# Shaping a minibinder against a DUF192 protein

A methionine juts from a loop just beyond a short, highly charged helix. This is the landmark of our site on a DUF192 domain-containing protein from a Chloroflexota bacterium. Every structure and binding outcome here comes from computation, not from measurement.

The target sequence is: MLGSCSDGDSTATGSSPGAGTGTPGATLSTSVVTFRSGAGQPVALNVEVADTAEKRARGLMLRTSLAEDDGMLFVFEGESKAGFYMKDTLIPLSIAFIDANGTIVDIQDMQPQTTDVHYSEKPYRYAVEANQGWYGKKGIVVGDKVEVPIDSQ

Our starting minibinder, 91 residues long, is: MVKKIEKELEKYSEEELVEIALEAAEKFGRAGGAFVFFDEFKGTSDEELLRELRKQIALIAATDDEDEEIKVYVNFADLIASELERRMKAR

Folding the sequences together gives this model.
């Protein structure tokens, strides 16, 4: 049976999107992405999920802030080469491109309100945006593994 | 309202709808320069893209120019129109 999706259920860790600065009720679909570096403890990011073309195109446009451990997970239905740009995106972000095996294949910093298009040189299945500097602060690098939430299983 | 506008847009050609969306993108702050092709719409038919484009144009028409949400609708319309333009040139 195809049940309705309740992304971002009760297993989300101590920060939900908007919990630090705003009303949680503004967020519709949330979940947790877990990053596993080779030597470090797992690191969680609380994410809104963009899993349709319309949600992906919207991204984090018009947001004026993003809590330290909040981000956005972009889910593609298959292998993607789509580019990302920061037009009308107001906060500095970093993006991690993640292949179908859950491996980070590229990490890039993106400057707000620019039209430069950021491409992964390798195909990817997921992308995760976080505050710029978050990956560096957490010691997350290309080659690290990511546990992407399993949808509707 | 939006659905009525969307239905009226069914009488427009693909070329006209693309032009409307690209003009809106220019008005609301598309930076100049080449638009990059994305494989975002791989497997999406022209008919589905046109249906979605009519929806976004209707949202643009129904949204006050001062409402920041218009930028969201324009951005998605621009992506769709750019893909349709690419497909038209490839035909």
């Amino acid at each position: 049976m195809l049940g309705s999706c309740s992304d971002g259920d009760s297993t989300a860790t101590g920060s939900s999107p908007g919990a630090g600065t705003g009303t949680p009720g503004a967020t519709l679909s949330t979940s947790v992405v877990t990053f596993r570096s080779g030597a470090g403890q797992p690191v969680a990011l609380n994410v809104e999920v963009a899993d349709t073309a319309e949600k992906r195109a919207r991204g984090l446009m018009l947001r004026t802030s993003l809590a330290e451990d909040d981000g956005m997970l972009f889910v593609f239905e298959g292998e993607s080469k789509a580019g990302f740009y920061m037009k009308d995106t107001l906060i500095p972000l970093s993006i991690a491109f993640i292949d179908a095996n859950g491996t980070i294949v590229d990490i890039q910093d993106m400057q707000p309100q620019t039209t430069d298009v950021h491409y992964s040189e390798k195909p990817y299945r997921y992308a995760v945006e976080a505050n710029q500097g978050w990956y560096g602060k957490k010691g997350i690098v290309v080659g690290d593994k990511v546990e992407v939430p399993i949808d509707s299983q | 309202m939006v659905k009525k506008i969307e239905k009226e847009l069914e009488k427009y050609s693909e070329e006209e709808l693309v032009e409307i969306a690209l003009e809106a993108a220019e008005k609301f702050g598309r930076a100049g320069g080449a638009f990059v092709f994305f494989d975002e719409f791989k497997g999406t038919s022209d008919e589905e893209l046109l249906r979605e484009l009519r929806k976004q144009i209707a949202l643009i028409a129904a949204t006050d120019d001062e409402d920041e949400e218009i930028k969201v609708y324009v951005n998605f319309a621009d992506l769709i129109a750019s893909e349709l333009e690419r497909r038209m040139k490839a035909r």

The methionine is target M61. At the outset, the binder's fifth helix lays N75 against it, V72 against target R58 and L62, and F76 against target A53, E54 and A57. Binder E40, K55 and E69 form salt bridges with target R56, E54 and R58, respectively. All replacements are in the binder, and each trial is compared with the current lead, initially this design.

## Trial 1

F35L/L79K is predicted to bind worse. In the lead, binder F35 in helix 3 only grazes target Y85, and L79 in helix 5 grazes target A57. The variant has no reliable pose, and such faint contacts do little to explain why.

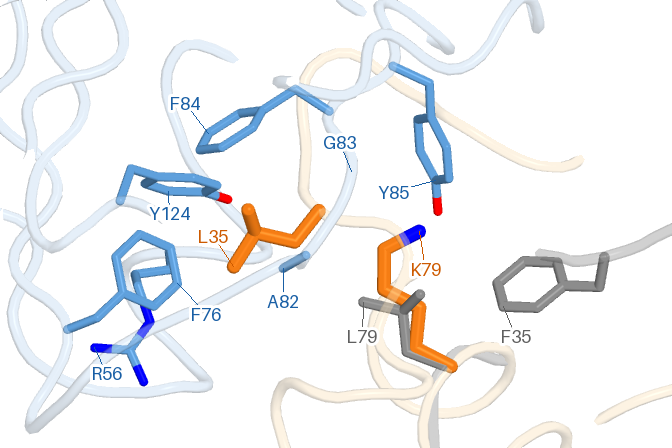
F35L/L79K overlaid on the lead's pose near target F76, F84 and Y85, with old side chains gray, new ones orange and target residues blue. Throughout, dashed lines are the polar contacts of just the one model drawn; only those that persist from model to model count as bonds in the text.

## Trial 2

F38I/E40K/D78L is predicted to be very harmful, leaving no trustworthy pose. Binder F38 and D78 contribute little contact, but E40 in helix 3 pairs with target R56. A lysine there would face another positive charge, a plausible cause of trouble.

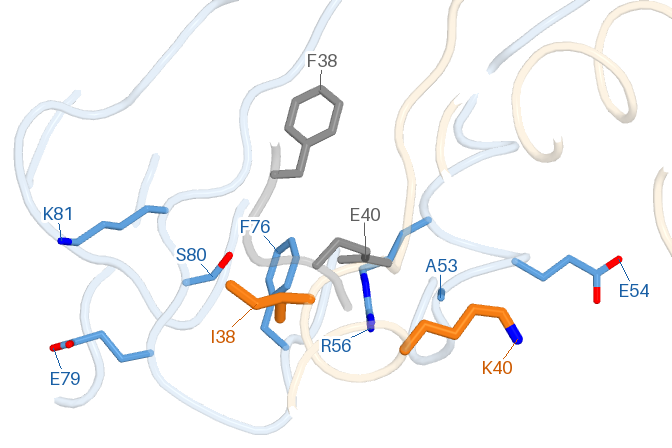
E40K and F38I overlaid on the lead's pose near target A53, R56 and F76.

## Trial 3

With A31L/K71R, the design is predicted to bind worse. Binder A31, in a loop, brushes target K87, while K71 in helix 5 brushes target M61, L62 and D88. Both side chains grow, so crowding is possible, but the variant's placement is too uncertain to tell.

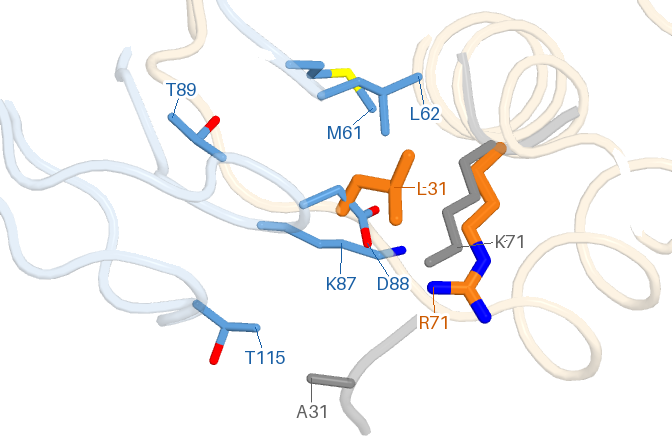
A31L/K71R overlaid on the lead's pose near target M61, K87 and D88.

## Trial 4

R30D/D39Q/L79H is predicted to bind much worse. The original residues are all peripheral: binder R30 skims target K87, D39 skims the target loop from E79 to A82, and L79 skims target A57. No dependable pose emerges, and the contacts offer no clear reason.

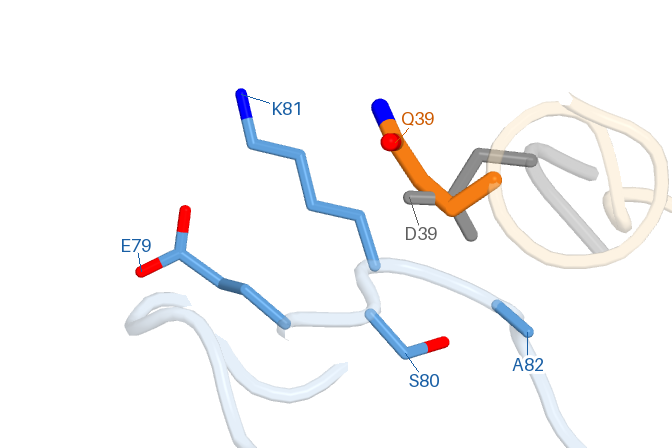
D39Q overlaid on the lead's pose beside target E79, S80, K81 and A82.

## Trial 5

V36P/N75E is predicted to be very harmful, with no settled pose. Binder V36 has no steady target contact, but proline could distort helix 3. At binder position 75, glutamate replaces an amide that hydrogen-bonds to the backbone of target A57, and may force a charge against target M61.

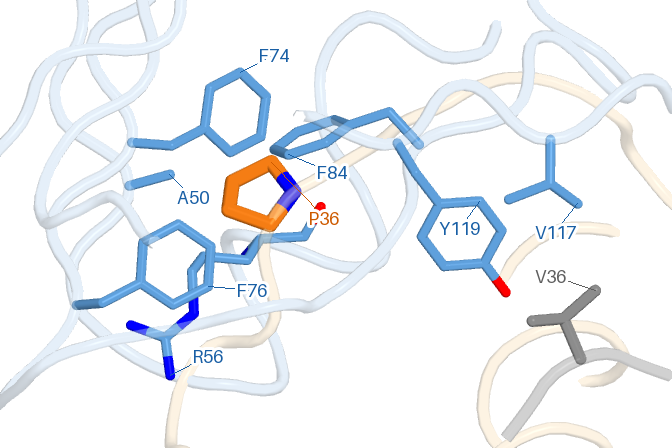
V36P overlaid on the lead's pose near target F84, V117 and Y119.

## Trial 6

For R30E/E68R/E69R, binding is predicted to be worse. Three charges reverse, and the pose becomes uncertain. Binder E68 rests on target L62, and E69 pairs with target R58; two arginines at this end of helix 5 would probably repel that target arginine.

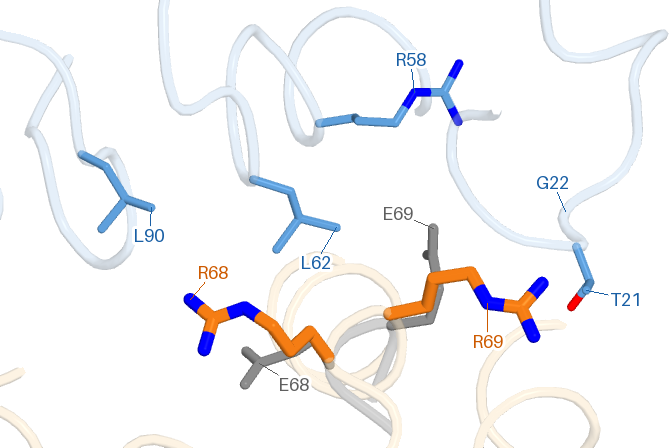
E68R and E69R near target R58 and L62.

## Trial 7

D39Y/F76D is predicted to bind far worse and yields no convincing pose. Binder D39 is marginal, but F76 covers target A53, E54 and A57. Aspartate removes that nonpolar cover and brings an acid toward target E54, making it the likelier culprit.

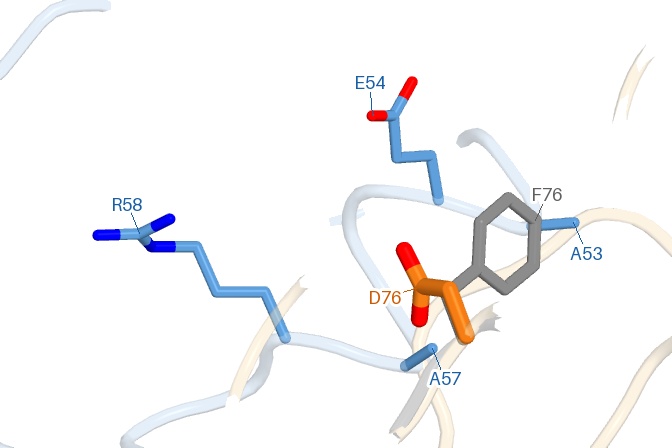
F76D overlaid on the lead's pose against target A53, E54 and A57.

## Trial 8

A31V/E40A is predicted to be harmful. Again the pose is unresolved. Alanine cannot keep binder E40's salt bridge with target R56, which suggests that the acid matters, although the bulkier valine near target K87 may share the blame.

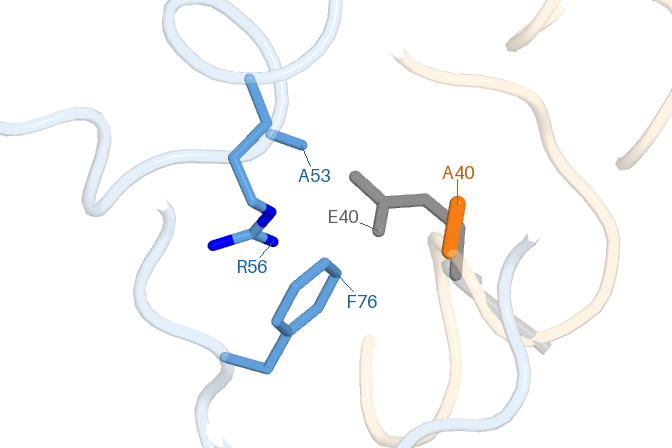
E40A beside target A53, R56 and F76.

## Trial 9

G33N/V36A is predicted to bind better and becomes the current lead. Neither original residue touches the target steadily. Now the pose shifts, binder A36 nestles against target V117 and Y119, and N33 in the preceding loop just reaches V117. Binder A31 also gains contact with target Y85, and K71 with target D88. Perhaps the smaller alanine lets helix 3 approach more closely.

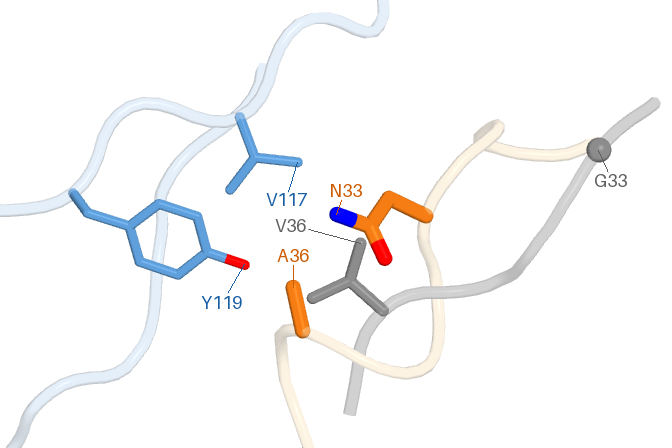
G33N/V36A near target V117 and Y119, with the old binder overlaid on the new pose.

## Trial 10

E40I/I57L is predicted to bind much worse. Binder position 57, in helix 4, stays clear of the target. In a shifted pose, binder D39 meets target A82, but I40 loses the salt bridge and only skims target A53, R56, F76 and A82. Nonpolar bulk seems a poor substitute for the acid.

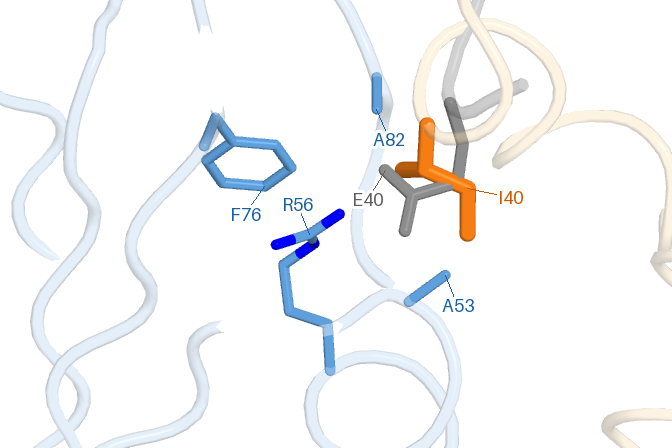
E40I among target A53, R56, F76 and A82.

## Trial 11

R30K/D67E/E69D is predicted to be very harmful. Every charge is preserved, yet no reliable pose remains. Binder R30 and D67 make little or no target contact, so one possibility is that the shorter D69 cannot reach target R58 as glutamate does.

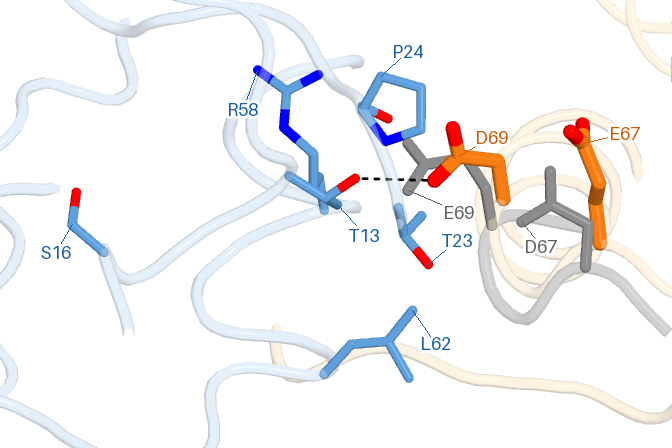
D67E and E69D near target R58 and L62.

## Trial 12

K11G/F38R/E68L is predicted to be helpful, and we carry all three forward. Binder positions 11 and 38 have no steady target contact before or after. L68 sits on target L62 as the glutamate did, and leucine against leucine is plausibly the better match.

The pose also moves. Binder A31 trades target Y85 for T115, while N33 settles on Y85 and hydrogen-bonds to the T115 backbone. Binder F37 leaves target Y85, and K71 leaves target D88.

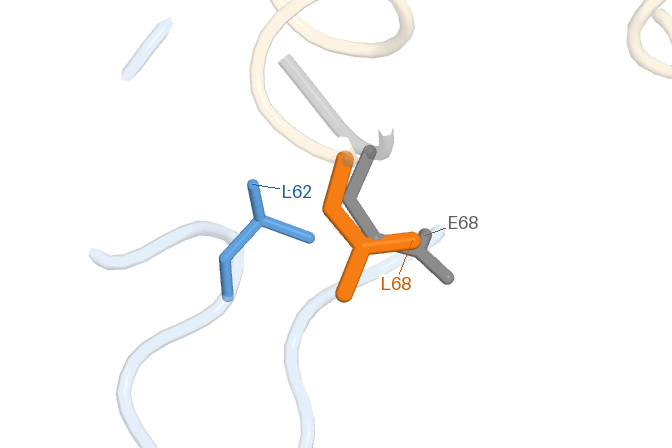
E68L beside target L62.

## Trial 13

With R51K/N75H, the design is predicted to bind worse. Binder position 51 stays off the interface. Where binder N75 leans on target M61, histidine also touches target A57 and Y85, hydrogen-bonding to the A57 backbone and to Y85. But the previous trial's rearrangement reverses, and binder N33 loses its hold on target Y85 and T115. That loss may outweigh the local gain.

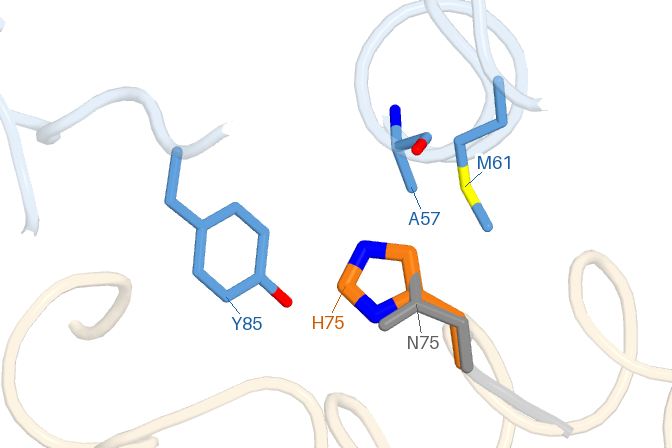
N75H among target A57, M61 and Y85.

## Trial 14

F35D/N75H is predicted to bind better, giving us a new lead. Binder F35 only brushes target V117 and Y119, and D35 makes no steady contact. In the shifted pose, binder H75 lies against target A57, M61, Y85 and K87 and hydrogen-bonds to Y85, while binder A36 also reaches Y85. The same histidine appears in trial 13 with the opposite result, so its value seems to depend on the accompanying replacement and the pose.

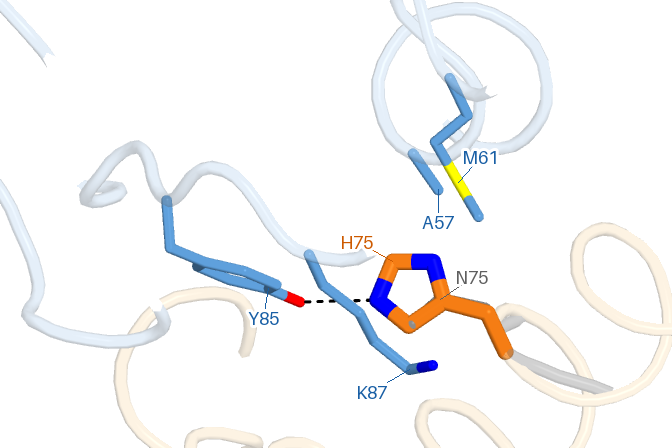
N75H among target A57, M61, Y85 and K87.

## Trial 15

A36S/K42D/E69M is predicted to be very harmful. Binder A36 fits against target G83, Y85 and V117, with a backbone-to-backbone hydrogen bond to G83; serine ends up on target Y119 instead. Binder M69 gives up the salt bridge to target R58, and D42 loses a faint touch on target E79.

As the pose shifts, binder A31 and N33 gain hydrogen bonds to target Y85, but the loop's contacts with target K87 and V117 go. The exchange appears to be a poor one.

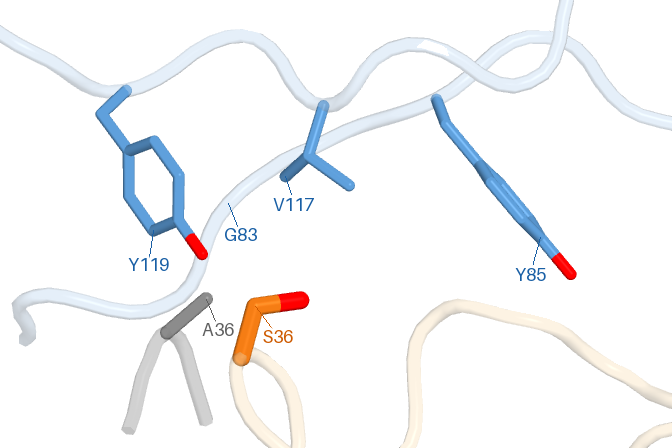
A36S near target G83, Y85, V117 and Y119.

## Trial 16

Q56D/V72L is predicted to bind far worse, with no credible pose. Binder Q56 in helix 4 hydrogen-bonds to target E54, which aspartate would tend to repel. Binder V72 fits among target R58, M61 and L62, where leucine may be too large. Either could be responsible.

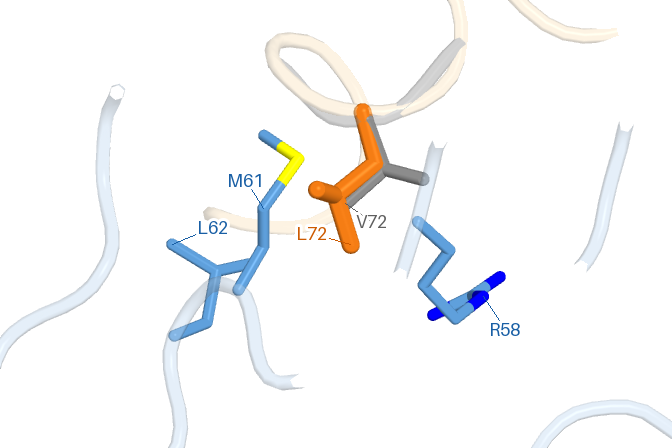
V72L overlaid on the lead's pose against target R58, M61 and L62.

## Trial 17

G29Q/K55R is predicted to be harmful. Binder R55 keeps the salt bridge with target E54, but Q29 loses glycine's backbone hydrogen bond to target K87. The pose shifts: binder A36 slides from target G83 and Y85 to Y119, F37 moves from target A53 to Y85, and H75 gains a hydrogen bond to the target A57 backbone. The loop may need glycine's flexibility.

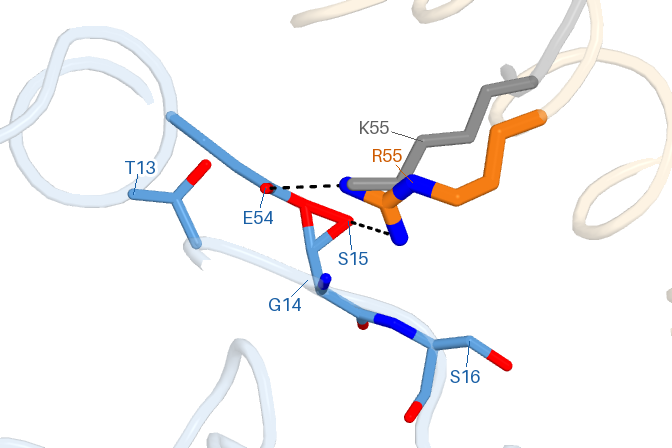
K55R beside target E54.

## What this target asks of a binder

The best design comes from trial 14, carries K11G/G33N/F35D/V36A/F38R/E68L/N75H, and is predicted to bind far better than the start, with a confidently modelled interface.

Its sequence is: MVKKIEKELEGYSEEELVEIALEAAEKFGRAGNADAFRDEFKGTSDEELLRELRKQIALIAATDDEDLEIKVYVHFADLIASELERRMKAR

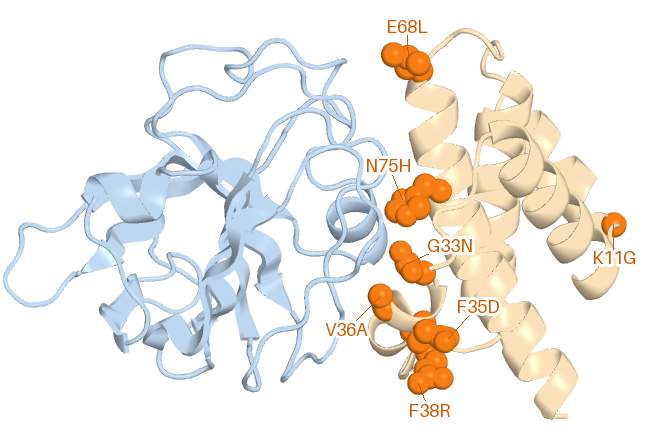
The final complex, with the target pale blue, the binder pale orange and side chains that differ from the start as orange spheres.

Since replacements always come in groups, these preferences are inferences. Along helix 5, the predictions favor a largely nonpolar face: binder L68 on target L62, a compact V72 by target M61, and aromatic F76 over target A53 and A57. Binder H75 bridges target M61 and Y85, with a predicted gain when introduced alongside F35D.

Around target Y85, they favor small residues at binder G29, A31 and A36, with N33 hydrogen-bonding to the target T115 backbone. They also favor matched charges: binder E40 and E69 facing target R56 and R58, K71 facing target D88, and K55 with polar Q56 facing target E54.

The predictions argue against removing either of those glutamates or shortening E69, placing acids opposite target E54, enlarging binder positions 29, 31 or 72, and putting proline or serine at binder position 36.